Q: What is the target, and where does the binder sit on it?

A: It is an AlpA family transcriptional regulator from Enterobacterales. The binder, a nanobody, is modelled against a helical stretch that mixes acidic, polar and hydrophobic side chains, together with nearby loops and both ends of the chain. All structures and binding effects here are predictions drawn from computer-built interfaces, not measurements.

Q: Here are the sequences, each numbered sequentially, with no antibody numbering scheme.

Target: MESQKLLRLAQVRAKTGLCKSQIYAHMKEKQFPSSIKIGPTAVAWLEQEIDEWINIKISESRGVISN

Starting nanobody: EVQLVESGGGVVQPGGSLRLSCAASGFTVSTNSLYWYRQAAGIERELIASIPSFDMTFYVKSVKGRFTISRDNSENTMYLQMNSLRAEDTGLYYCAKFSDNTRYPDPLNIDGMAYWGQGTLVTVSS

Structure prediction before any mutation:
């Protein structure tokens, strides 16, 4: 069964709590999943990568891992 | 089919260095999240370092500053450079990967890993 899902910016913001500028700043520093072009002016993110990022940030905030 | 093969383990004195390799086949390391775990005798495997598909690197506190995870896309291989080794670093080292359809991938949940290598033994003798 295919489990890949693409999220648009609004969905990424809702899942992560980050604003647009934070998302793009983190992407520039390779501290956030990269976007995928889905059209000439449209980008999306893989939900699996966003969920992985969230779990990593939870582990980091709880002192289990660090960047 | 996905395969992971660890190598580079050996016996080293405290303060020494080793470089572990995780050779991958059946997928491309550059676009996949990969992880290093270690297992001391009688203990569950523990996460020690991660390199998600988006190239952030993360380490548990006990190895941060001493270990460096990296990948070489031309060799389809992940590496773990281990410096300033200590006796407590002794153990069997594994690389691992989630299935492509894993929901809520969490590297701290080892039951969620789909693929493991056979491990490479590191012994730090004092």
């Amino acid at each position: 069964m295919e489990s890949q899902k693409l999220l648009r910016l609004a969905q990424v913001r809702a899942k992560t709590g980050l604003c647009k500028s934070q998302i793009y700043a983190h992407m520039k520093e390779k501290q956030f999943p990269s976007s995928i072009k889905i059209g000439p002016t449209a980008v999306a993110w893989l939900e699996q990568e966003i969920d992985e990022w969230i779990n990593i940030k939870i582990s980091e905030s709880r002192g289990v891992i660090s960047n | 089919e996905v395969q992971l093969v660890e190598s580079g383990g050996g016996v080293v004195q405290p303060g020494g260095s080793l470089r572990l390799s995780c050779a991958a086949s059946g997928f491309t390391v550059s676009t996949n999240s990969l992880y290093w775990y270690r297992q001391a005798a009688g203990i569950e495997r523990e996460l020690i370092a991660s390199i998600p598909s988006f190239d952030m690197t993360f380490y548990v506190k006990s190895v941060k500053g001493r270990f460096t995870i990296s990948r070489d896309n031309s060799e389809n291989t992940m590496y773990l450079q281990m410096n300033s080794l200590r006796a407590e670093d002794t153990g069997l080292y594994y690389c691992a990967k989630f299935s492509d359809n894993t929901r809520y991938p969490d590297p701290l949940n080892i039951d969620g890993m789909a693929y493991w290598g056979q491990g490479t033994l590191v012994t730090v003798s004092s």

Does S33R/F54R/L108Y give the nanobody better affinity than it starts with?

A: No, predicted affinity is poorer. In the starting binder, Ser33 in CDR1 hydrogen-bonds to target Glu52, Phe54 in CDR2 rests against target Phe32, Pro33 and Trp53, and Leu108 in CDR3 meets target Val64. The variant cannot be placed reliably, so its contacts are unknown. A charged arginine seems ill suited to that nonpolar patch, but the three effects are not separated.

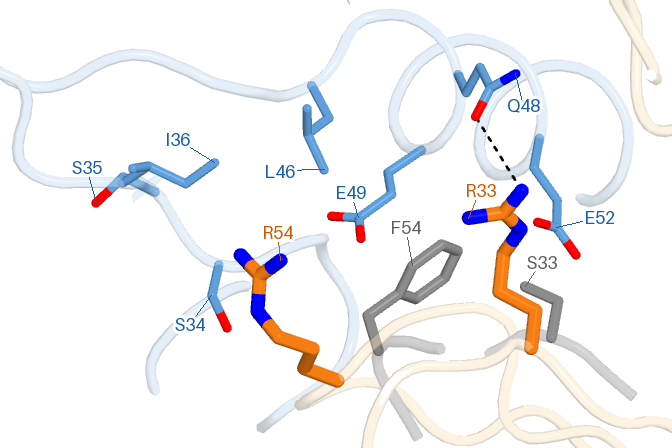
F54R and S33R near target Gln48, Glu49 and Glu52, with old side chains gray, new ones orange and target residues blue. In every panel, a dashed line is a polar contact in that particular model; a bond that most other predictions lack is treated as absent in the text.

Q: How does F54I/R103I affect affinity?

A: Predicted affinity decreases, and no dependable binding arrangement emerges. Binder Arg103 in CDR3 has no steady target contact to lose, so suspicion falls on position 54, where isoleucine stays hydrophobic but lacks a flat ring. An indirect role for Arg103 remains possible.

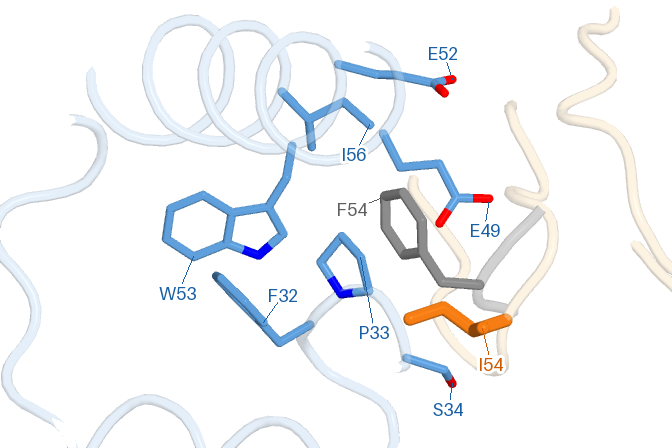
F54I laid onto the earlier design's pose, among target Phe32, Pro33, Trp53 and Ile56.

Q: Is binding impaired by Y104T/P105K?

A: No, it is predicted to be preserved, though without a gain the starting design remains the current lead. In CDR3, Tyr104 lies against target Asp51, while Pro105 contacts target Gln48 and Glu52 and makes a backbone hydrogen bond to Asn55. Both replacements only graze Asn55, and the lysine also brushes Gln48. Neighbouring backbone bonds to target Gln4 and Gln48 are lost, but binder Arg103 gains one to target Glu2. This loop appears able to rearrange at little cost.

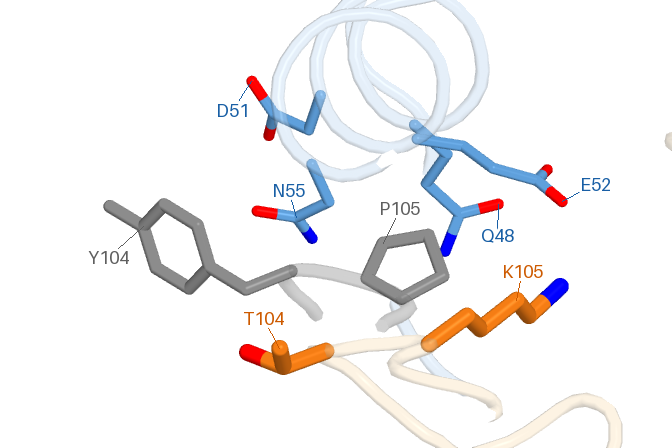
P105K and Y104T beside target Gln48, Asp51, Glu52 and Asn55.

Q: Tell me whether Y35E/F54T/F58M binds better or worse than the current lead.

A: Worse, by prediction, with no trustworthy placement. Binder Tyr35 in CDR1 originally hydrogen-bonds to target Glu52, and Phe58 in CDR2 lies along target Ile56, Ile65 and Asn67. Three aromatic rings go at once, and a glutamate may be repelled by Glu52. Any of these changes could contribute.

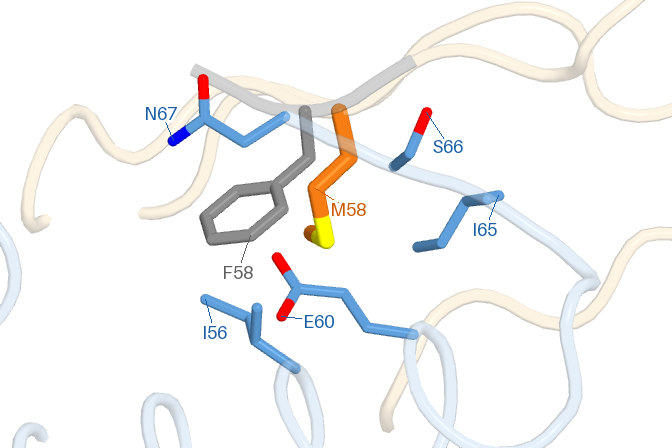
F58M with target Ile56, Glu60, Ile65, Ser66 and Asn67.

Q: Does P107E favour or disfavour binding?

A: It disfavours predicted binding and leaves the complex uncertain. Binder Pro107 in CDR3 makes no lasting target contact, so contacts do not explain this. Proline may hold the loop in shape, or added negative charge may be unwelcome near an acidic helix.

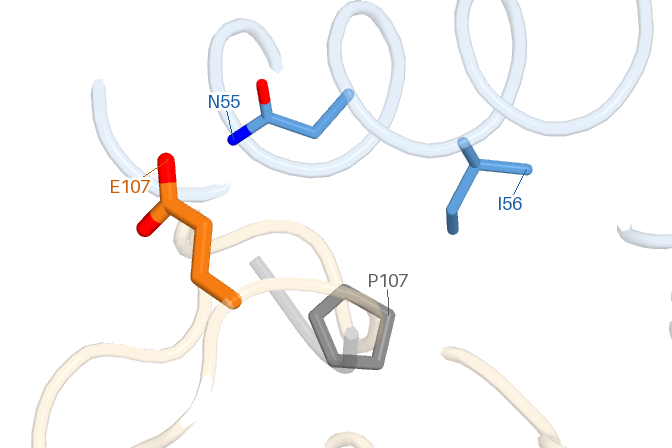
P107E laid onto the earlier design's pose, near target Asn55 and Ile56.

Q: Give me a call on P52Y/F54L: keep, cut or indifferent?

A: Cut; modelled binding worsens. Binder Pro52 in CDR2 starts out against target Ile56, but the variant has no reliable fit to inspect. Tyrosine could crowd that spot or alter the backbone, while leucine removes the aromatic ring at position 54.

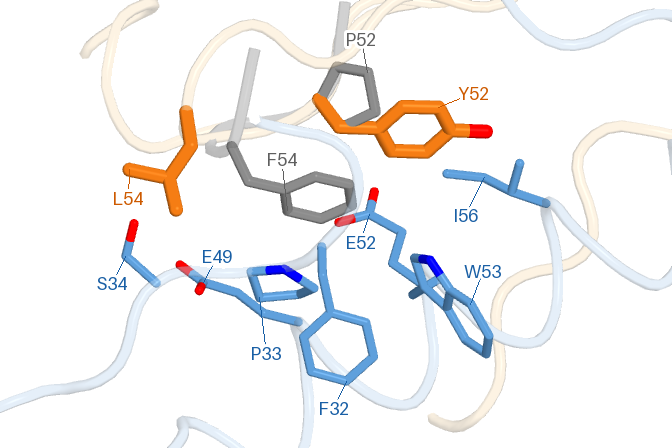
F54L and P52Y near target Phe32, Pro33, Trp53 and Ile56.

Q: Does F54L/M56G/Y59F give better affinity than the current lead?

A: No, computed affinity is poorer, and the placement is again unresolved. In CDR2, Met56 contacts target Gln31, and Tyr59 bonds backbone to backbone with target Ser66. Phenylalanine could in principle keep that bond, whereas glycine removes a side chain and may loosen the loop. Neither effect can be told apart from that of F54L.

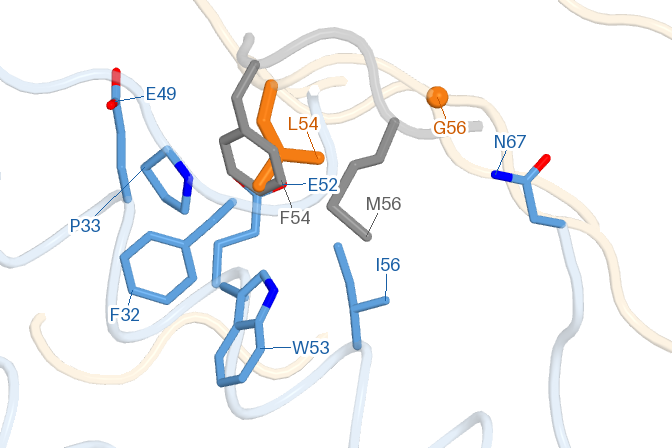
F54L and M56G with target Phe32, Pro33, Trp53 and Asn67.

Q: Evaluate the effect of F54L alone.

A: Predicted affinity decreases, with no convincing bound arrangement. This isolates binder position 54: even another hydrophobic side chain falls short. The likely reason is that target Phe32, Pro33 and Trp53 suit a broad aromatic face, which leucine cannot supply.

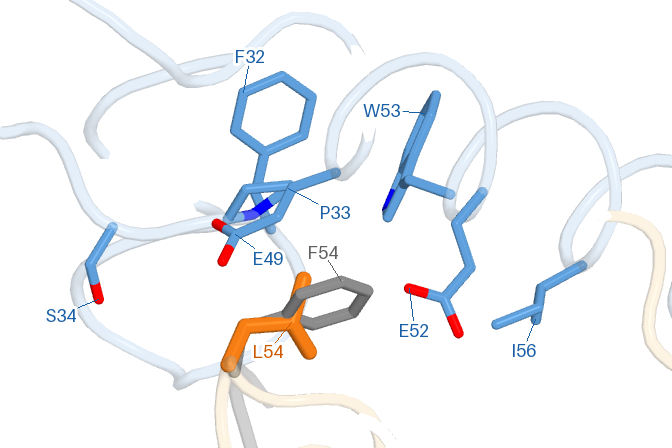
F54L among target Phe32, Pro33, Glu52, Trp53 and Ile56.

Q: Is binding impaired by S33R on its own?

A: Yes, it is predicted to be impaired, and the new contacts cannot be established. Arginine might seem a natural partner for target Glu52, but binder Ser33 already reaches that carboxylate with a short hydroxyl side chain. Fit plausibly matters more here than opposite charge.

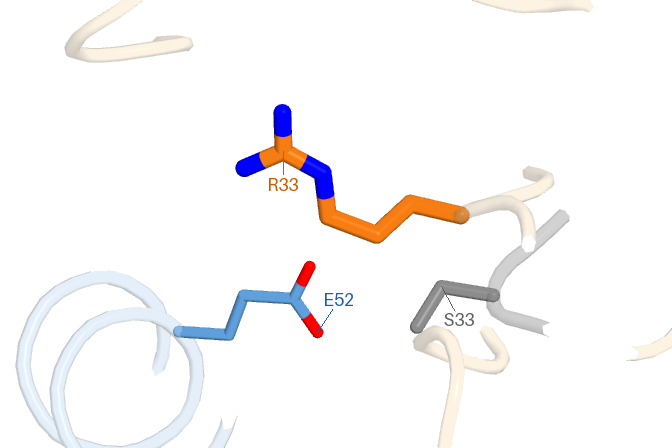
S33R beside target Glu52.

Q: Does F58Q leave binding better or worse?

A: Better in the predictions, and this variant becomes the current lead. Binder Gln58 keeps the ring's contacts with target Ile56, Ile65 and Asn67, and adds hydrogen bonds to Glu60 and the Asn67 backbone. An amide may suit this partly polar edge. Elsewhere, binder Phe54 gains contact with target Glu52 and Ile56, while binder Pro52 leaves Ile56 and binder Asp100 loses its backbone bond to target Gln4.

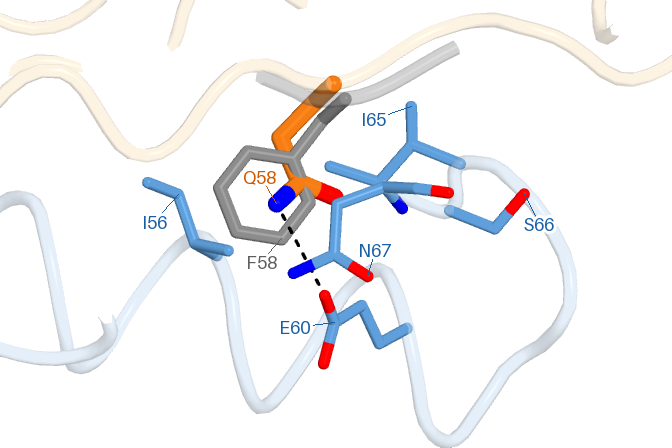
F58Q with target Ile56, Glu60, Ile65, Ser66 and Asn67.

Q: With Gln58 carried forward, does S53R/T102Y/P105K favour or disfavour binding?

A: It disfavours modelled binding. Binder position 53 in CDR2 trades a hydrogen bond with target Glu49 for a salt bridge. In CDR3, however, Tyr102 lacks threonine's backbone bond to target Gln48, and Lys105 keeps none of proline's steady contacts. The salt bridge and new contacts, including binder Tyr104 with target Asn55, apparently do not compensate.

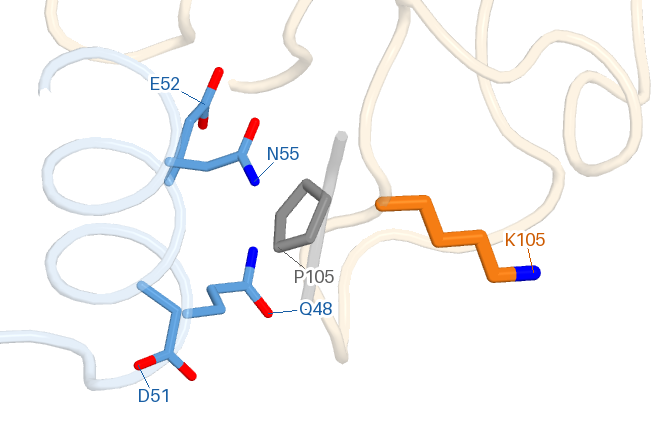
P105K beside target Gln48, Asp51, Glu52 and Asn55.

Q: What is the call on M56Q: keep, cut or indifferent?

A: Cut; predicted binding worsens sharply. In the current lead, Met56 touches both target Gln31 and Trp53, but glutamine retains only Gln31. Binder Phe54 also loses contact with target Glu49. Alongside Phe54, methionine may supply nonpolar cover for Trp53 that an amide does not.

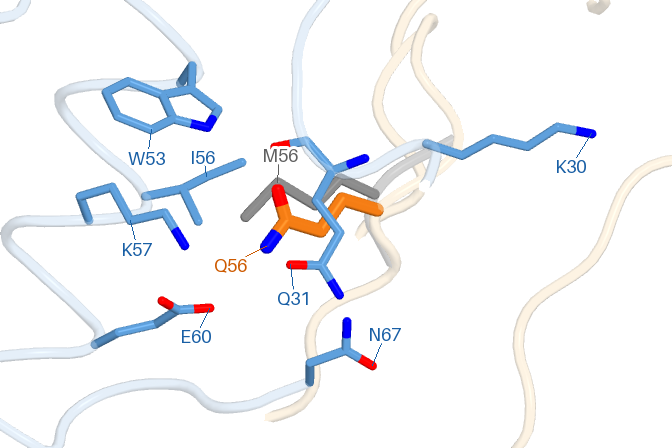
M56Q near target Lys30, Gln31, Trp53 and Ile56.

Q: Does S53P/Y59F improve on the current lead's affinity?

A: No, expected affinity is poorer. Binder Pro53 still touches target Glu49 but cannot donate serine's hydrogen bond, while Phe59 keeps the backbone bond to target Ser66. Binder Gln58 also lets go of target Asn67, and binder Pro105 of target Gln48. Losing the serine hydroxyl is a plausible cost, though neither substitution is isolated.

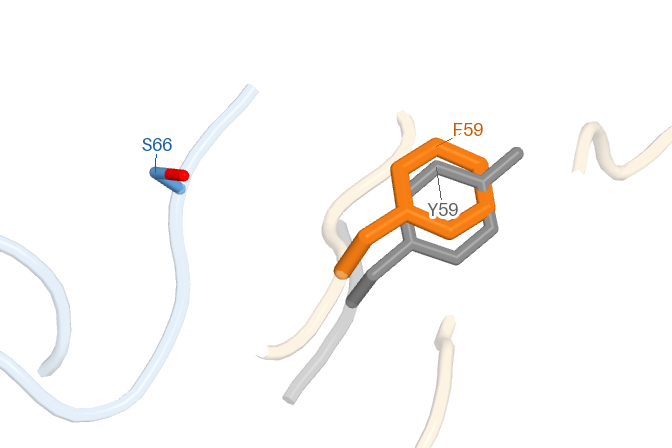
Y59F beside target Ser66.

Q: Evaluate the effect of F54S/Q58L/R103Y on affinity.

A: Computed affinity decreases greatly, and no credible complex forms in the model. Serine cannot cover the patch under binder Phe54, and leucine cannot make the side-chain hydrogen bonds of binder Gln58. Those look costlier than replacing binder Arg103, which only skims target Asp51.

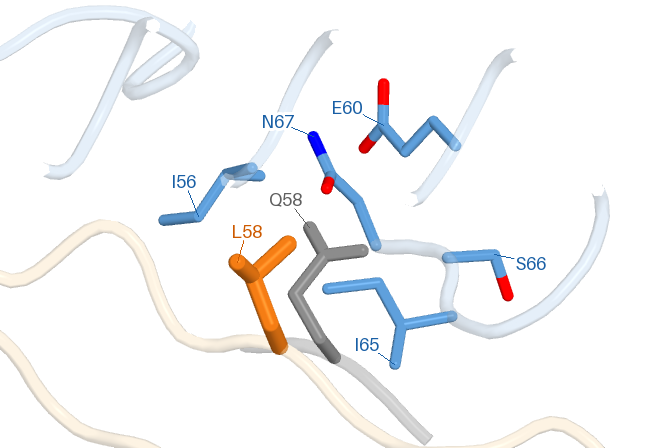
Q58L with target Ile56, Glu60, Ile65, Ser66 and Asn67.

Q: Is binding impaired by S33G/S53R/P105K?

A: Yes, the prediction is impaired binding. Binder Gly33 loses the hydrogen bond to target Glu52. Lys105 touches Glu52 but gives up proline's contacts with target Gln48 and Asn55. Binder Arg53 again forms a salt bridge with target Glu49, which again seems too little to offset the losses.

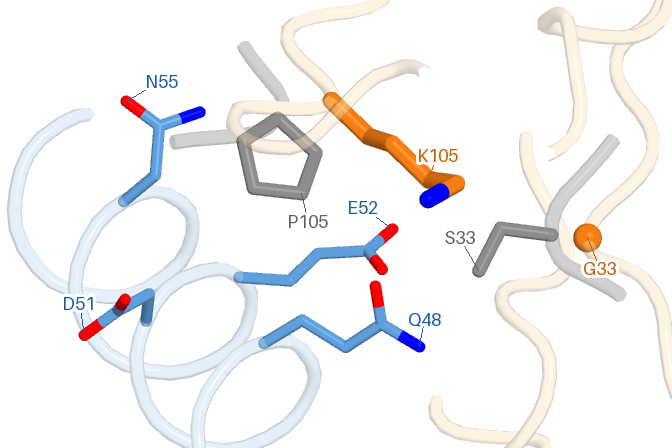
P105K and S33G with target Gln48, Asp51, Glu52 and Asn55.

Q: Tell me whether Y35E/Y59W/Y104L leaves binding better or worse.

A: Far worse, as modelled, and the nanobody shifts on the target. Binder Glu35 loses tyrosine's bond to target Glu52, Trp59 keeps the backbone bond to target Ser66, and Leu104 meets target Asn55 instead of Asp51. Despite some new contacts, binder Ser33, Ser53 and Gln58 lose their hydrogen bonds to target Glu52, Glu49 and Glu60, respectively. Repulsion between Glu35 and the acidic helix is one possible cause.

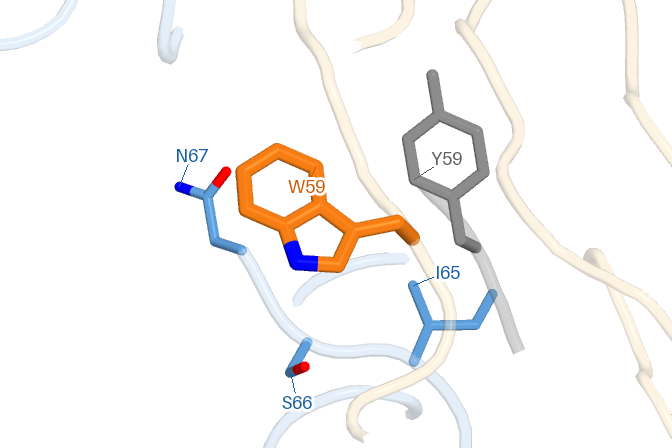
Y59W near target Ile65, Ser66 and Asn67.

Q: Comment on whether F54W/M56Q/Q58F favours or disfavours binding.

A: It strongly favours predicted binding, and all three substitutions pass into the current lead. Binder Trp54 keeps contact with target Pro33, Glu52, Trp53 and Ile56, leaves Glu49, and adds Gln31 and Phe32. Binder Gln56 holds Gln31 but not Trp53. The restored Phe58 gives up glutamine's hydrogen bonds and lies along target Ile56, Ile65, Ser66 and Asn67. Binder Pro52 regains Ile56, and CDR3 adds backbone bonds to target Gln48 and Asn55.

Context evidently matters, since M56Q alone fares badly and Q58F undoes an earlier gain. The larger tryptophan ring may make methionine's cover of Trp53 unnecessary, but no variant isolates F54W, so the gain belongs to the combination.

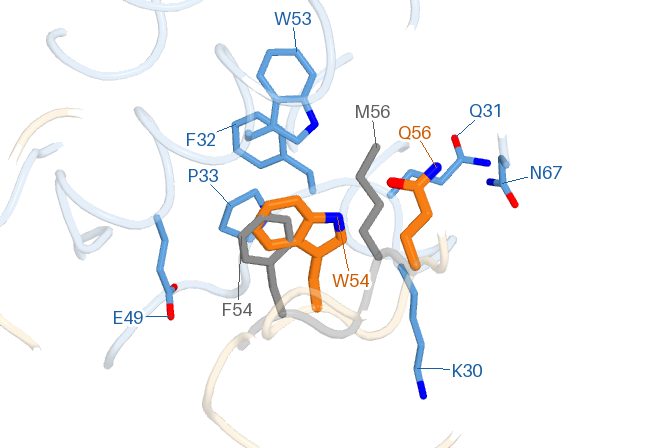
F54W and M56Q among target Gln31, Phe32, Pro33 and Trp53.

Q: And D55G/G112S: keep, cut or indifferent?

A: Keep; predicted binding improves, making this the current lead. Binder Asp55 in CDR2 only brushes target Lys30, and Gly55 has no steady contact; nor does CDR3 position 112, before or after. Elsewhere, binder Phe98 gains contact with target Glu52, Asn101 takes over from Asp100 in bonding to target Gln48, and binder Tyr104 releases target Asp51 and Asn55. Direct contacts do not explain the gain, which could reflect loop shape or less negative charge.

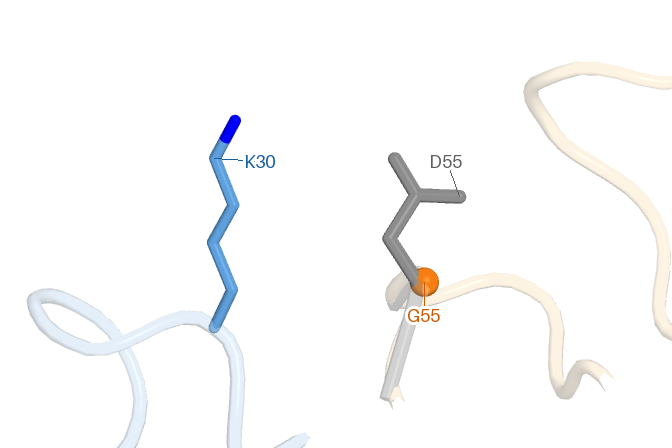
D55G beside target Lys30.

Q: Does S33I give better affinity than the current lead?

A: No, predicted affinity is far poorer. Binder Ile33 touches target Glu52 but cannot hydrogen-bond through its side chain. Binder Trp54 also loses Glu52, and binder Pro52 loses target Ile56. Together with the arginine and glycine variants, this suggests that position 33 needs a small hydrogen-bond donor.

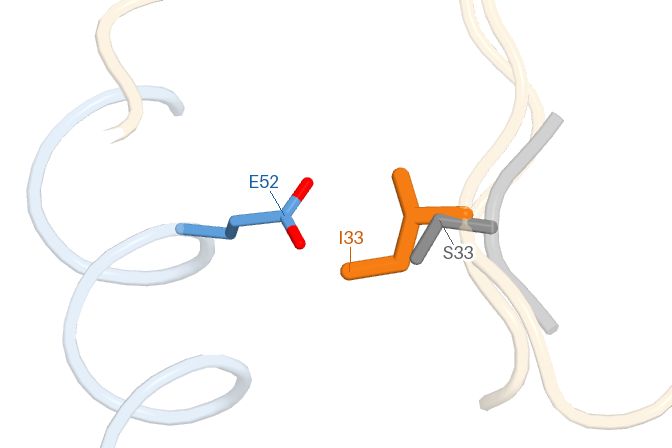
S33I beside target Glu52.

Q: Which design comes out best overall?

A: The one carrying F54W/D55G/M56Q/G112S, with position 58 back at phenylalanine. It is predicted to bind far better than the start, and its interface is modelled with confidence.

Its sequence is: EVQLVESGGGVVQPGGSLRLSCAASGFTVSTNSLYWYRQAAGIERELIASIPSWGQTFYVKSVKGRFTISRDNSENTMYLQMNSLRAEDTGLYYCAKFSDNTRYPDPLNIDSMAYWGQGTLVTVSS

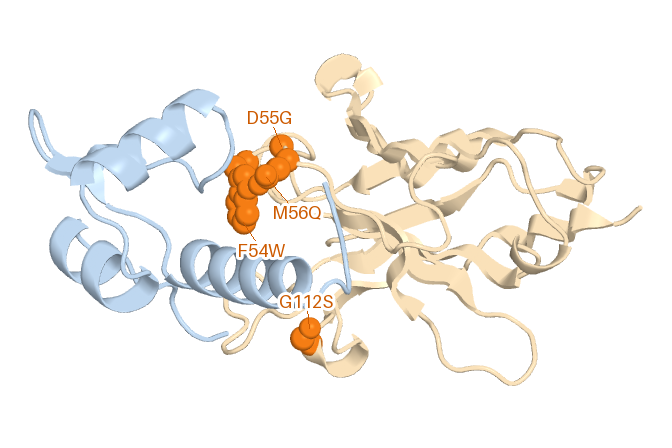
The whole final complex, with the target pale blue, the binder pale orange and side chains that differ from the start as orange spheres.

Q: What does this target want from a binder?

A: The predictions favour a large aromatic side chain at binder position 54, over target Phe32, Pro33, Trp53 and Ile56. The best combination has tryptophan there, with Gln56 and Phe58. Alongside Phe54, methionine is preferred at 56 and glutamine at 58, so these positions are best judged together.

They also favour neutral hydroxyl donors facing the acidic helix: binder Ser33 and Tyr35 for target Glu52, and binder Ser53 for target Glu49, with the clearest evidence at 33. Binder Tyr59 and framework Lys64 hold the target's tail at Ser66 and Asn67, while CDR3 offers backbone bonds to target Gln48 and Asn55. Binder Gly55 and Ser112 help as a pair without steady contact.

The predictions argue against nonaromatic residues at 54, bulk at 33, and glutamate at 107 or, less certainly, at 35. Nor do they reward adding arginine merely because the target surface is acidic.